The starting design was a 94-residue minibinder for which the modelling found no reliable placement on its target, the ApaG domain of human F-box only protein 3. All structures and binding effects described here were computed, and none was measured.

Target sequence: VATTGDITVSVSTSFLPELSSVHPPHYFFTYRIRIEMSKDALPEKACQLDSRYWRITNAKGDVEEVQGPGVVGEFPIISPGRVYEYTSCTTFSTTSGYMEGYYTFHFLYFKDKIFNVAIPRFHMACPTFRV

Starting binder sequence: HIRFKLVGIKATLDDGGVTLFLFFKRKDDAKDIFVMPLDINVDDQEGARRKTEEFFEEVREEAAKLGMDADEIIRQAREAIEAAKNGVSVETLH

This is the structural model for those sequences.
Amino acid sequence: VATTGDITVSVSTSFLPELSSVHPPHYFFTYRIRIEMSKDALPEKACQLDSRYWRITNAKGDVEEVQGPGVVGEFPIISPGRVYEYTSCTTFSTTSGYMEGYYTFHFLYFKDKIFNVAIPRFHMACPTFRV
Amino acid sequence: HIRFKLVGIKATLDDGGVTLFLFFKRKDDAKDIFVMPLDINVDDQEGARRKTEEFFEEVREEAAKLGMDADEIIRQAREAIEAAKNGVSVETLH
Repeated sequence: VATTGDITVSVSTSFLPELSSVHPPHYFFTYRIRIEMSKDALPEKACQLDSRYWRITNAKGDVEEVQGPGVVGEFPIISPGRVYEYTSCTTFSTTSGYMEGYYTFHFLYFKDKIFNVAIPRFHMACPTFRV
Repeated sequence: HIRFKLVGIKATLDDGGVTLFLFFKRKDDAKDIFVMPLDINVDDQEGARRKTEEFFEEVREEAAKLGMDADEIIRQAREAIEAAKNGVSVETLH
């Protein structure tokens, strides 16, 4: 969980063994992002997500960076008291890894004003490798 | 009307195997993603070709059911597979 101004980002993850493989090695995870704005935020704080940036690191230290428009093909508007959730996924060639990054927003009523909202680092691991 | 769209592709090469995922989302449900996986062995060219074409036939069947343009999806998938075979990982859905 990370809060930037009036916006809070929460993440939950799941490992999907049915979409994973040992040979070739790919370990499939889903993650669900919840983006919400405090109901106490001023109406002029309403904003729209423009892009995402991800830094994705596996257990070997290999890094992948992703920059692109929107999230899952959408550009959600976030306003006071609203919650937006989406599910996406990633794979690692190792049994664990982590993701971190930020979203870029603009204010609806001040479209020249942009800001970044942190995505907290979150870790994913295949449960069976630890035993 | 339930409509889906392709929202992402991932293709990677590991240990002589190319793994491809196609990610689709229902336009009215941001929570669920439908995934079609393909794993092929680059050292078995004929087997890989057969498996790829069988996978594309499955893509055509699903696209017909879900109102999507199968030809465009397959074109992007072929590009991703070829990039992965050359060691170029394809964009991850996020």

Each candidate was built on the incumbent, the best design up to that point, and compared with it. All substitutions were in the binder.

The first candidate carried glutamine in place of Asp39, on the third strand, and ranked worse than the starting design. The substitution removed a negative charge while keeping a polar side chain. Neither version could be placed reliably on the target, so contacts could not explain the difference.

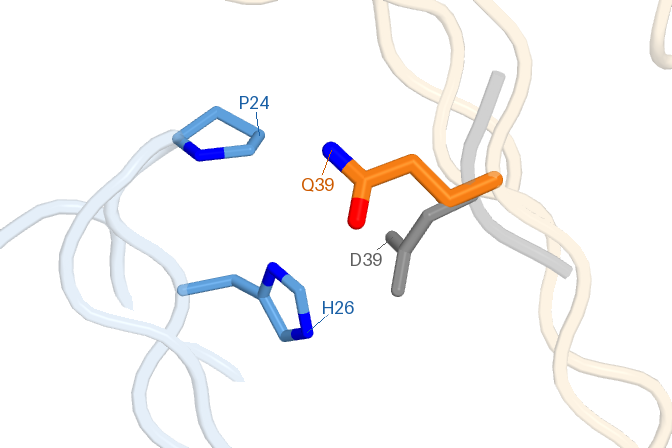
Glutamine (orange) in place of binder Asp39 (gray), with target Pro24 and His26 in blue. Throughout, dashed lines are the polar contacts of just the one model drawn; the text goes by what most predictions agree on, which may be fewer bonds.

With arginine in place of His94, at the binder's C-terminus, predicted affinity rose slightly, and this candidate became the incumbent. Where the histidine had no defined position at the interface, the arginine grazed target Tyr31, Arg52, Trp54, Ser88 and Cys89. Such light contacts gave little evidence of a specific need for arginine.

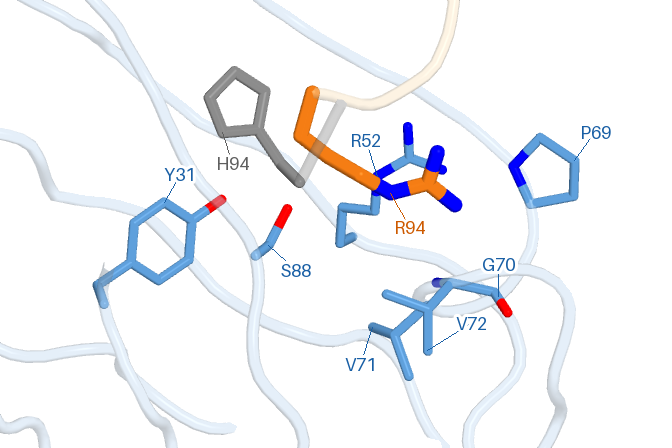
Arginine in place of binder His94, with target residues including Tyr31, Arg52, Val72 and Ser88.

Tyrosine in place of Phe23, on the second strand, was combined with glutamine in place of Lys31, in the following loop. The pair scored below the incumbent. Phe23 had rested against target Phe28 and Cys89, while Lys31 had formed a salt bridge with target Glu85 and a backbone hydrogen bond to Thr87. The candidate had no dependable binding mode, which could have reflected the added hydroxyl, the lost charge or both.

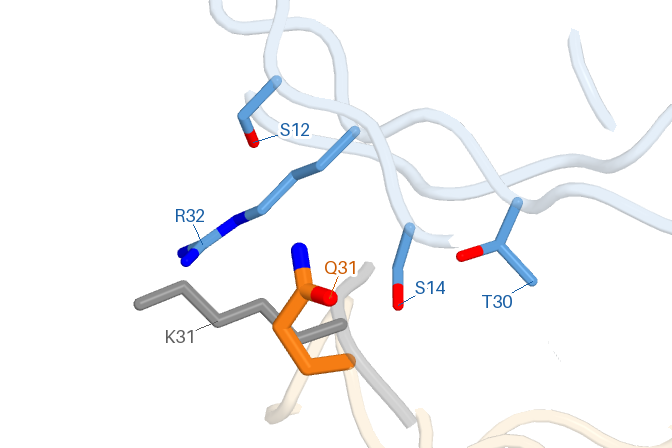
Glutamine in place of binder Lys31, with the previous binder superposed on the new pose and target Ser12, Ser14, Thr30 and Arg32 shown.

Histidine in place of Lys31, tested alone, left the ranking about the same and was not retained. The salt bridge disappeared, but the histidine hydrogen-bonded to target Arg32 and Thr87 and also lay against Glu85 and Tyr86. Together with shifts elsewhere in the interface, these contacts may have compensated for the lost charge pair.

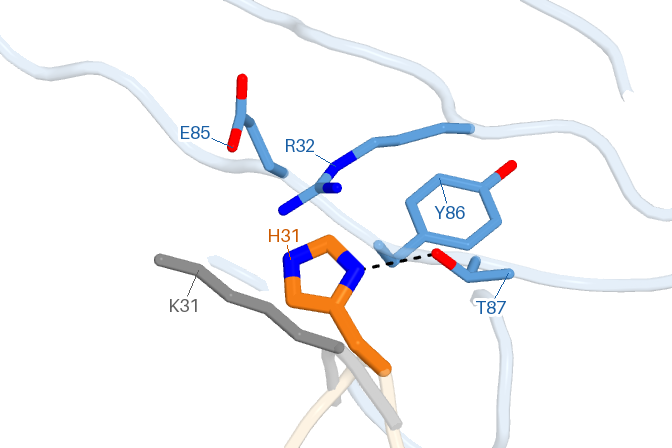
Histidine in place of binder Lys31, beside target Arg32, Glu85, Tyr86 and Thr87.

Tyrosine in place of Gly17, on the second strand, strengthened the modelled interaction and was carried forward. Glycine had made no persistent contact, whereas the tyrosine reached target Pro24. Aromatic rings pack well against proline, and covering this nonpolar surface was a plausible source of the gain.

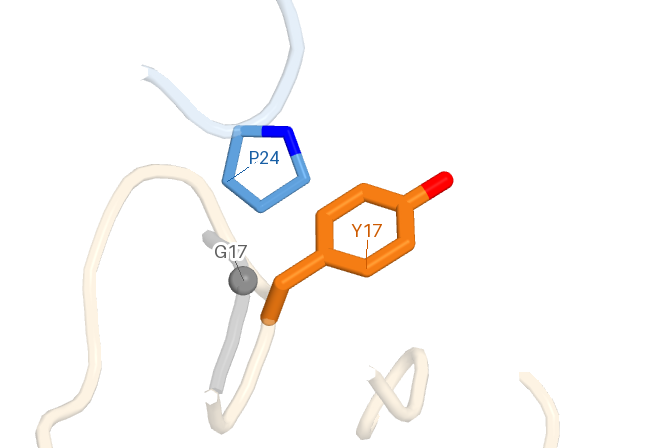
Tyrosine in place of binder Gly17, with target Pro24.

The next candidate had valine in place of Tyr17 and lysine in place of the loop residue Asp28. It ranked worse. Tyr17 had covered target Pro24 and Asp28 had lacked a stable partner, but after the substitutions the binder's whole placement was uncertain. Valine's shorter reach may have mattered, although its effect could not be separated from that of the charge reversal.

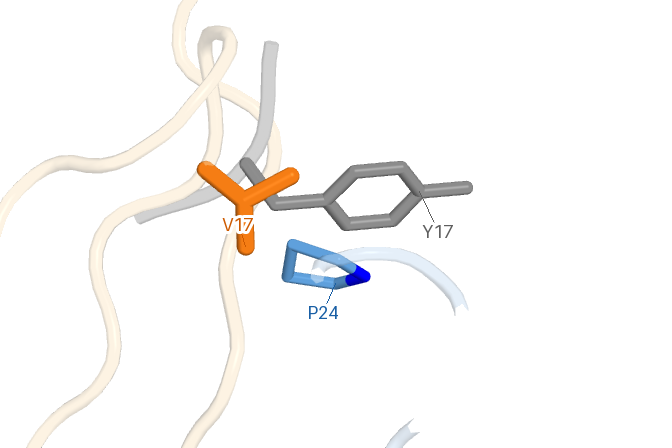
Valine in place of binder Tyr17, with target Pro24.

On the third strand, threonine in place of Ile33 and leucine in place of Val35 produced no appreciable change in predicted affinity, and the incumbent stood. Ile33 had only skimmed target Thr87 and Cys89, and threonine remained marginally in touch with Thr87. Leucine preserved valine's hydrophobic contacts with target Leu19 and Phe28 and extended to Cys89. Binder Phe23 meanwhile lost contact with target Phe28, suggesting that packing had been redistributed with little net benefit.

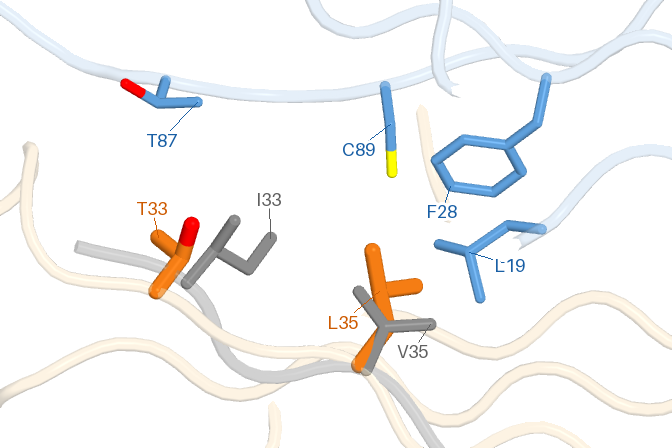
Leucine in place of binder Val35 and threonine in place of Ile33, with target Leu19, Phe28, Thr87 and Cys89.

A candidate with methionine in place of Tyr17 and glutamine in place of Leu93, in the C-terminal tail, scored about level with the incumbent and was set aside. Methionine still lay against target Pro24, suggesting that a long nonpolar side chain could stand in for the ring. At position 93, leucine's packing against target Val72 gave way to glancing contacts with Arg52, Pro69, Val72 and Gly73.

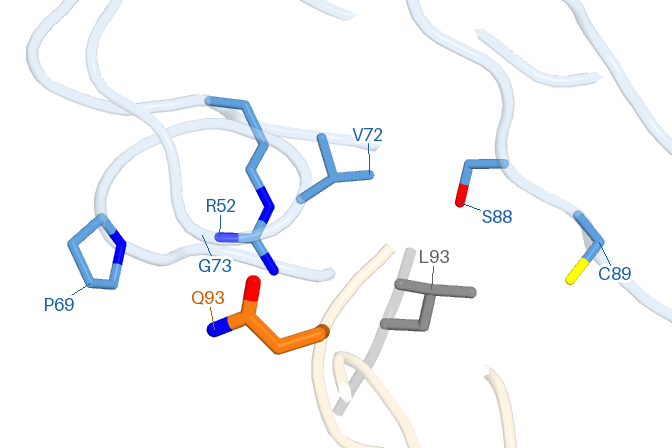
Glutamine in place of binder Leu93, with target residues including Arg52, Pro69, Val72 and Gly73.

Lysine in place of Arg49, in the first helix, together with isoleucine in place of Leu93 was predicted to improve binding, and both were kept. Neither residue at position 49 engaged the target consistently. Position 93 stayed hydrophobic but exchanged target Val72 for Cys89 as its partner. A better fit of the β-branched side chain was the more direct explanation, though it was not tested alone.

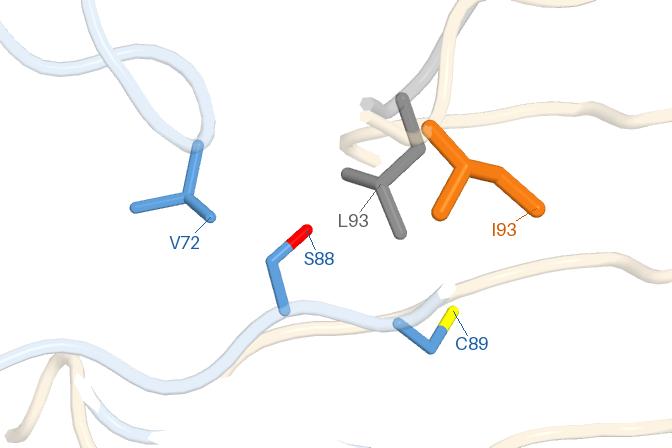
Isoleucine in place of binder Leu93, with target Val72, Ser88 and Cys89.

Leucine in place of Asp14, on the first strand, left the modelled interaction essentially unchanged and was not adopted. Aspartate had brushed target Pro24 and Pro25, and leucine made fuller contact with Pro25, as suited its nonpolar character. Losses elsewhere, including a salt bridge between binder Arg94 and target Glu64, may have offset this.

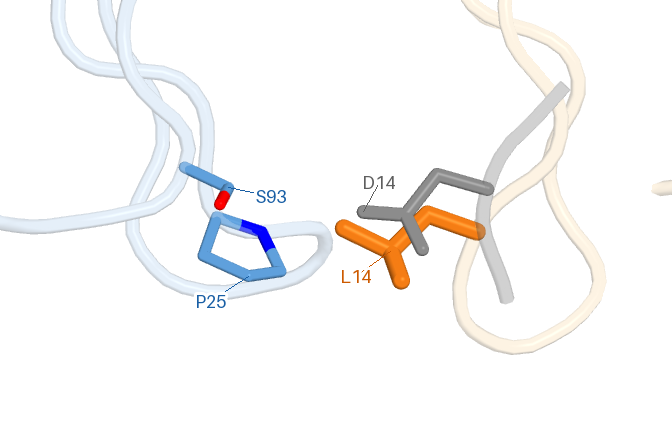
Leucine in place of binder Asp14, with target Pro25 and Ser93.

Arginine in place of Lys25, on the second strand, was paired with histidine in place of Arg94, restoring the original terminal residue. Predicted affinity rose, and the candidate became the incumbent. Arg25 kept the lysine's packing against target Val72 and Glu74 and its salt bridge to Glu74, and it added a hydrogen bond to the Val72 backbone, consistent with the extra donors of a guanidinium group. His94 gave up the salt bridge to target Glu64 but settled among Tyr31, Trp54, Ile56, Val66, Thr90 and Met99, with hydrogen bonds to Tyr31, Ser88 and Cys89. A compact ring may have suited this largely nonpolar site, but the two contributions were not resolved.

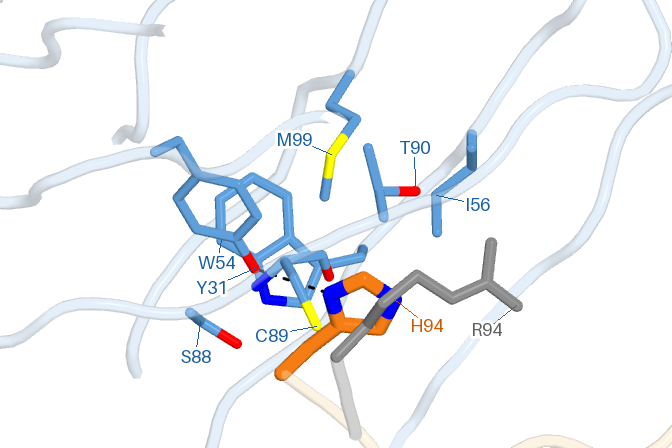
Histidine in place of binder Arg94, with target residues including Tyr31, Trp54, Ile56, Thr90 and Met99.

Another candidate combined serine in place of Val7, on the first strand, with serine in place of Tyr17 and valine in place of Arg25. It scored far below the incumbent. Val25 still touched target Val72 but could supply neither the hydrogen bond to its backbone nor the salt bridge to Glu74. Ser7 scarcely reached target Val72, against which Val7 had packed, while Ser17 still met Pro24 with a much smaller side chain. Weakening the contacts around target Val72 and Glu74 probably contributed, although no single substitution could be held responsible.

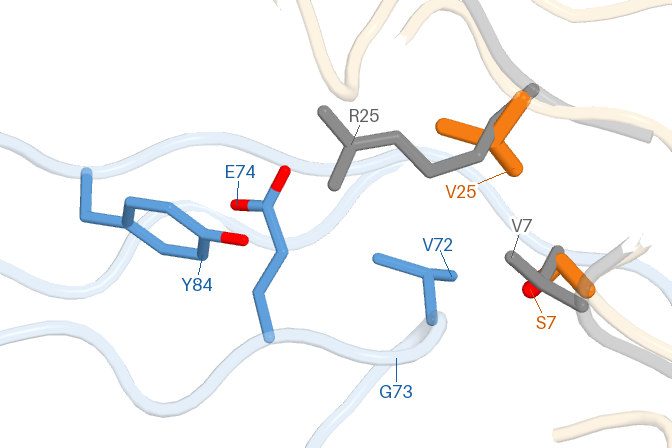
Valine in place of binder Arg25 and serine in place of Val7, with target Val72, Gly73, Glu74 and Tyr84.

Threonine in place of Lys31 ranked on a par with the incumbent, which was retained. Like lysine, it lay against target Arg32 and Glu85 and bonded through its backbone to Thr87, and it also reached Tyr86. A positive charge therefore appeared dispensable at this loop position.

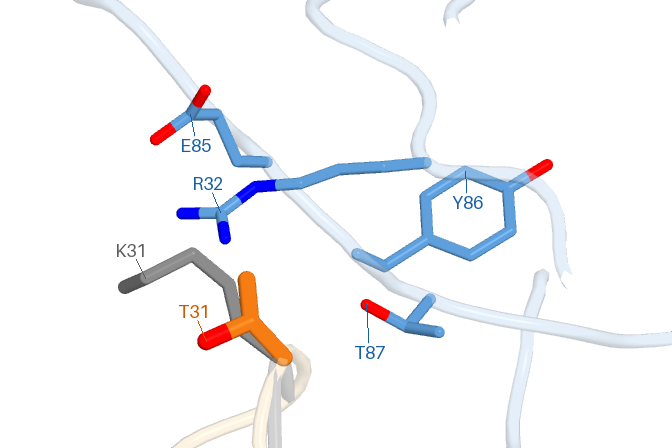
Threonine in place of binder Lys31, with target Arg32, Glu85, Tyr86 and Thr87.

With valine in place of Asp14, leucine in place of Lys31 and tryptophan in place of the tail residue Thr92, the modelled interaction became weaker. Val14 met target Pro25, where aspartate had only grazed Ser93. Leu31 packed much as threonine had but lacked the backbone hydrogen bond to target Thr87. Trp92 lost the backbone bond that Thr92 had made to target Arg52 and found no lasting contact. The bulky tryptophan may have disturbed the tail, but the cause was not isolated.

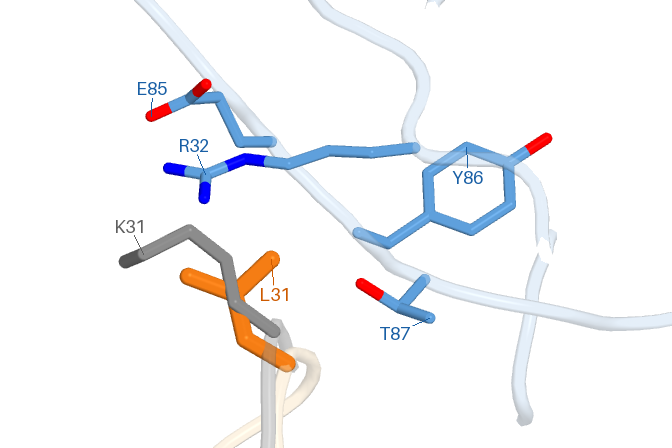
Leucine in place of binder Lys31, with target Arg32, Glu85, Tyr86 and Thr87.

Glutamine in place of Phe23, threonine in place of Lys31 and proline in place of Gln45 together scored slightly above the incumbent and were carried forward. Phe23 had packed against target Val72, Ser88 and Cys89, whereas glutamine kept the Cys89 contact and hydrogen-bonded to Ser88. Thr31 again added target Tyr86 while preserving the bond to Thr87. Position 45, in the first helix, had no regular target contact in either form. Because Thr31 alone had been neutral, the new hydrogen bond was a reasonable, if unproven, source of the small gain.

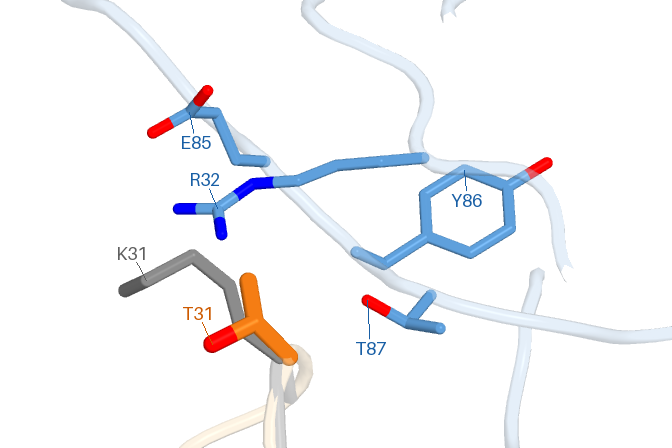
Threonine in place of binder Lys31, alongside target Arg32, Glu85, Tyr86 and Thr87.

A further candidate carried leucine in place of Asp14, methionine in place of the adjacent loop residue Asp15, lysine in place of Pro37 on the third strand, and aspartate in place of Glu91 in the tail. It ranked better and became the incumbent. The two original aspartates had hardly engaged the target, whereas Leu14 and Met15 both covered target Pro24 and Pro25, with Met15 also against His23. Lys37 maintained proline's contact with target Leu19 and added a hydrogen bond to its backbone. Asp91 lost the glutamate's packing against target Glu64 and Val66 but stayed near the like charge of Glu64. Leu14 alone had been neutral in an earlier background, so the gain probably involved the accompanying substitutions.

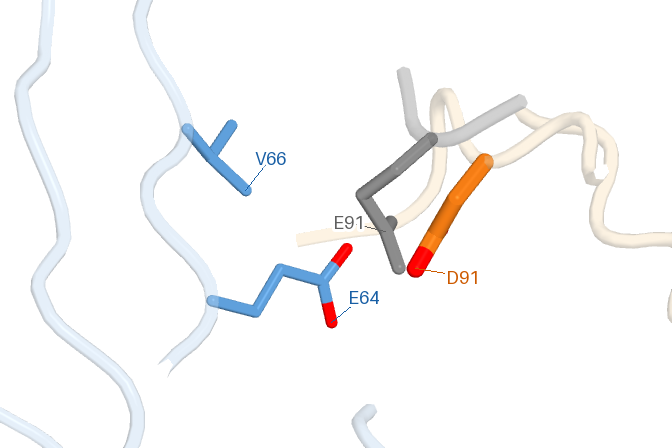
Aspartate in place of binder Glu91, with target Glu64 and Val66.

Tryptophan in place of Leu14 with threonine in place of Lys37 was predicted to impair binding. Tryptophan added target His23 to leucine's contacts with Pro24 and Pro25, but binder Met15 lost both prolines, as though crowded out by the indole. The shorter Thr37 made only faint contact with target Leu19 and His26 and lacked the hydrogen bond to the Leu19 backbone. Either change could have accounted for the decline.

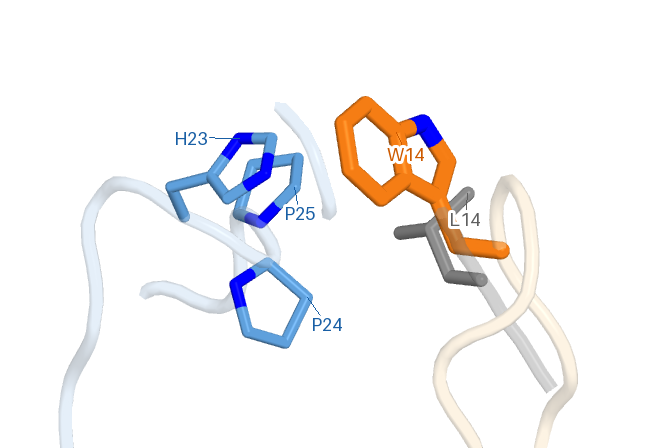
Tryptophan in place of binder Leu14, with target His23, Pro24 and Pro25.

The best design overall was thus the candidate that brought in Leu14, Met15, Lys37 and Asp91, and it ranked far better than the start. It also inherited Tyr17, Gln23, Arg25, Thr31, Pro45, Lys49 and Ile93, with the original His94 restored, and its interface was predicted with confidence.

Final binder sequence: HIRFKLVGIKATLLMGYVTLFLQFRRKDDATDIFVMKLDINVDDPEGAKRKTEEFFEEVREEAAKLGMDADEIIRQAREAIEAAKNGVSVDTIH

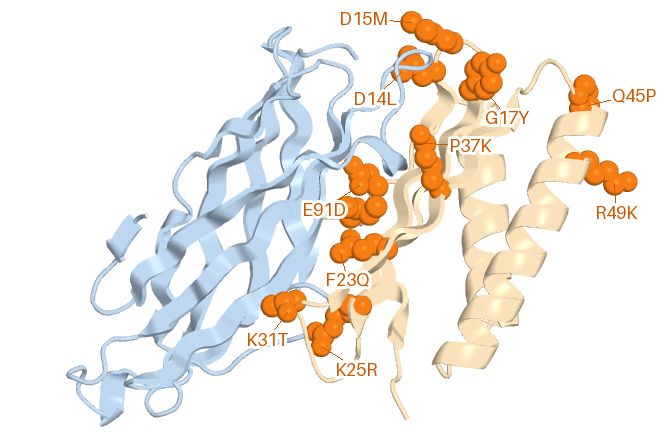
The final complex, with the target in pale blue, the binder in pale orange and side chains that differ from the start as orange spheres.

Taken together, the predictions favored substantial nonpolar or aromatic side chains over the target's His23–Pro25 loop. Binder Tyr17 had the clearest individual support, with Leu14 and Met15 favored as part of a group. At target Val72–Glu74, the preferred arrangement was a small hydrophobic residue at binder position 7 and a long cation at 25, where arginine provided both a salt bridge and a hydrogen bond to the target backbone. Binder Phe21 and Val35 supplied hydrophobic packing around target Phe28, while Gln23 and Lys37 hydrogen-bonded to target Ser88 and Leu19, respectively. Position 31 accepted lysine, histidine or threonine beside target Glu85–Thr87, and the best-ranked tail set Ile93 against target Cys89 and His94 against Ile56, Val66 and Thr90.

The predictions disfavored glutamine at binder position 39 in the starting background. They also disfavored combinations that shortened the side chains at 17, 25 or 37, introduced tryptophan at 14 or 92, or paired Tyr23 with Gln31, although these cautions rested on substitutions tested together.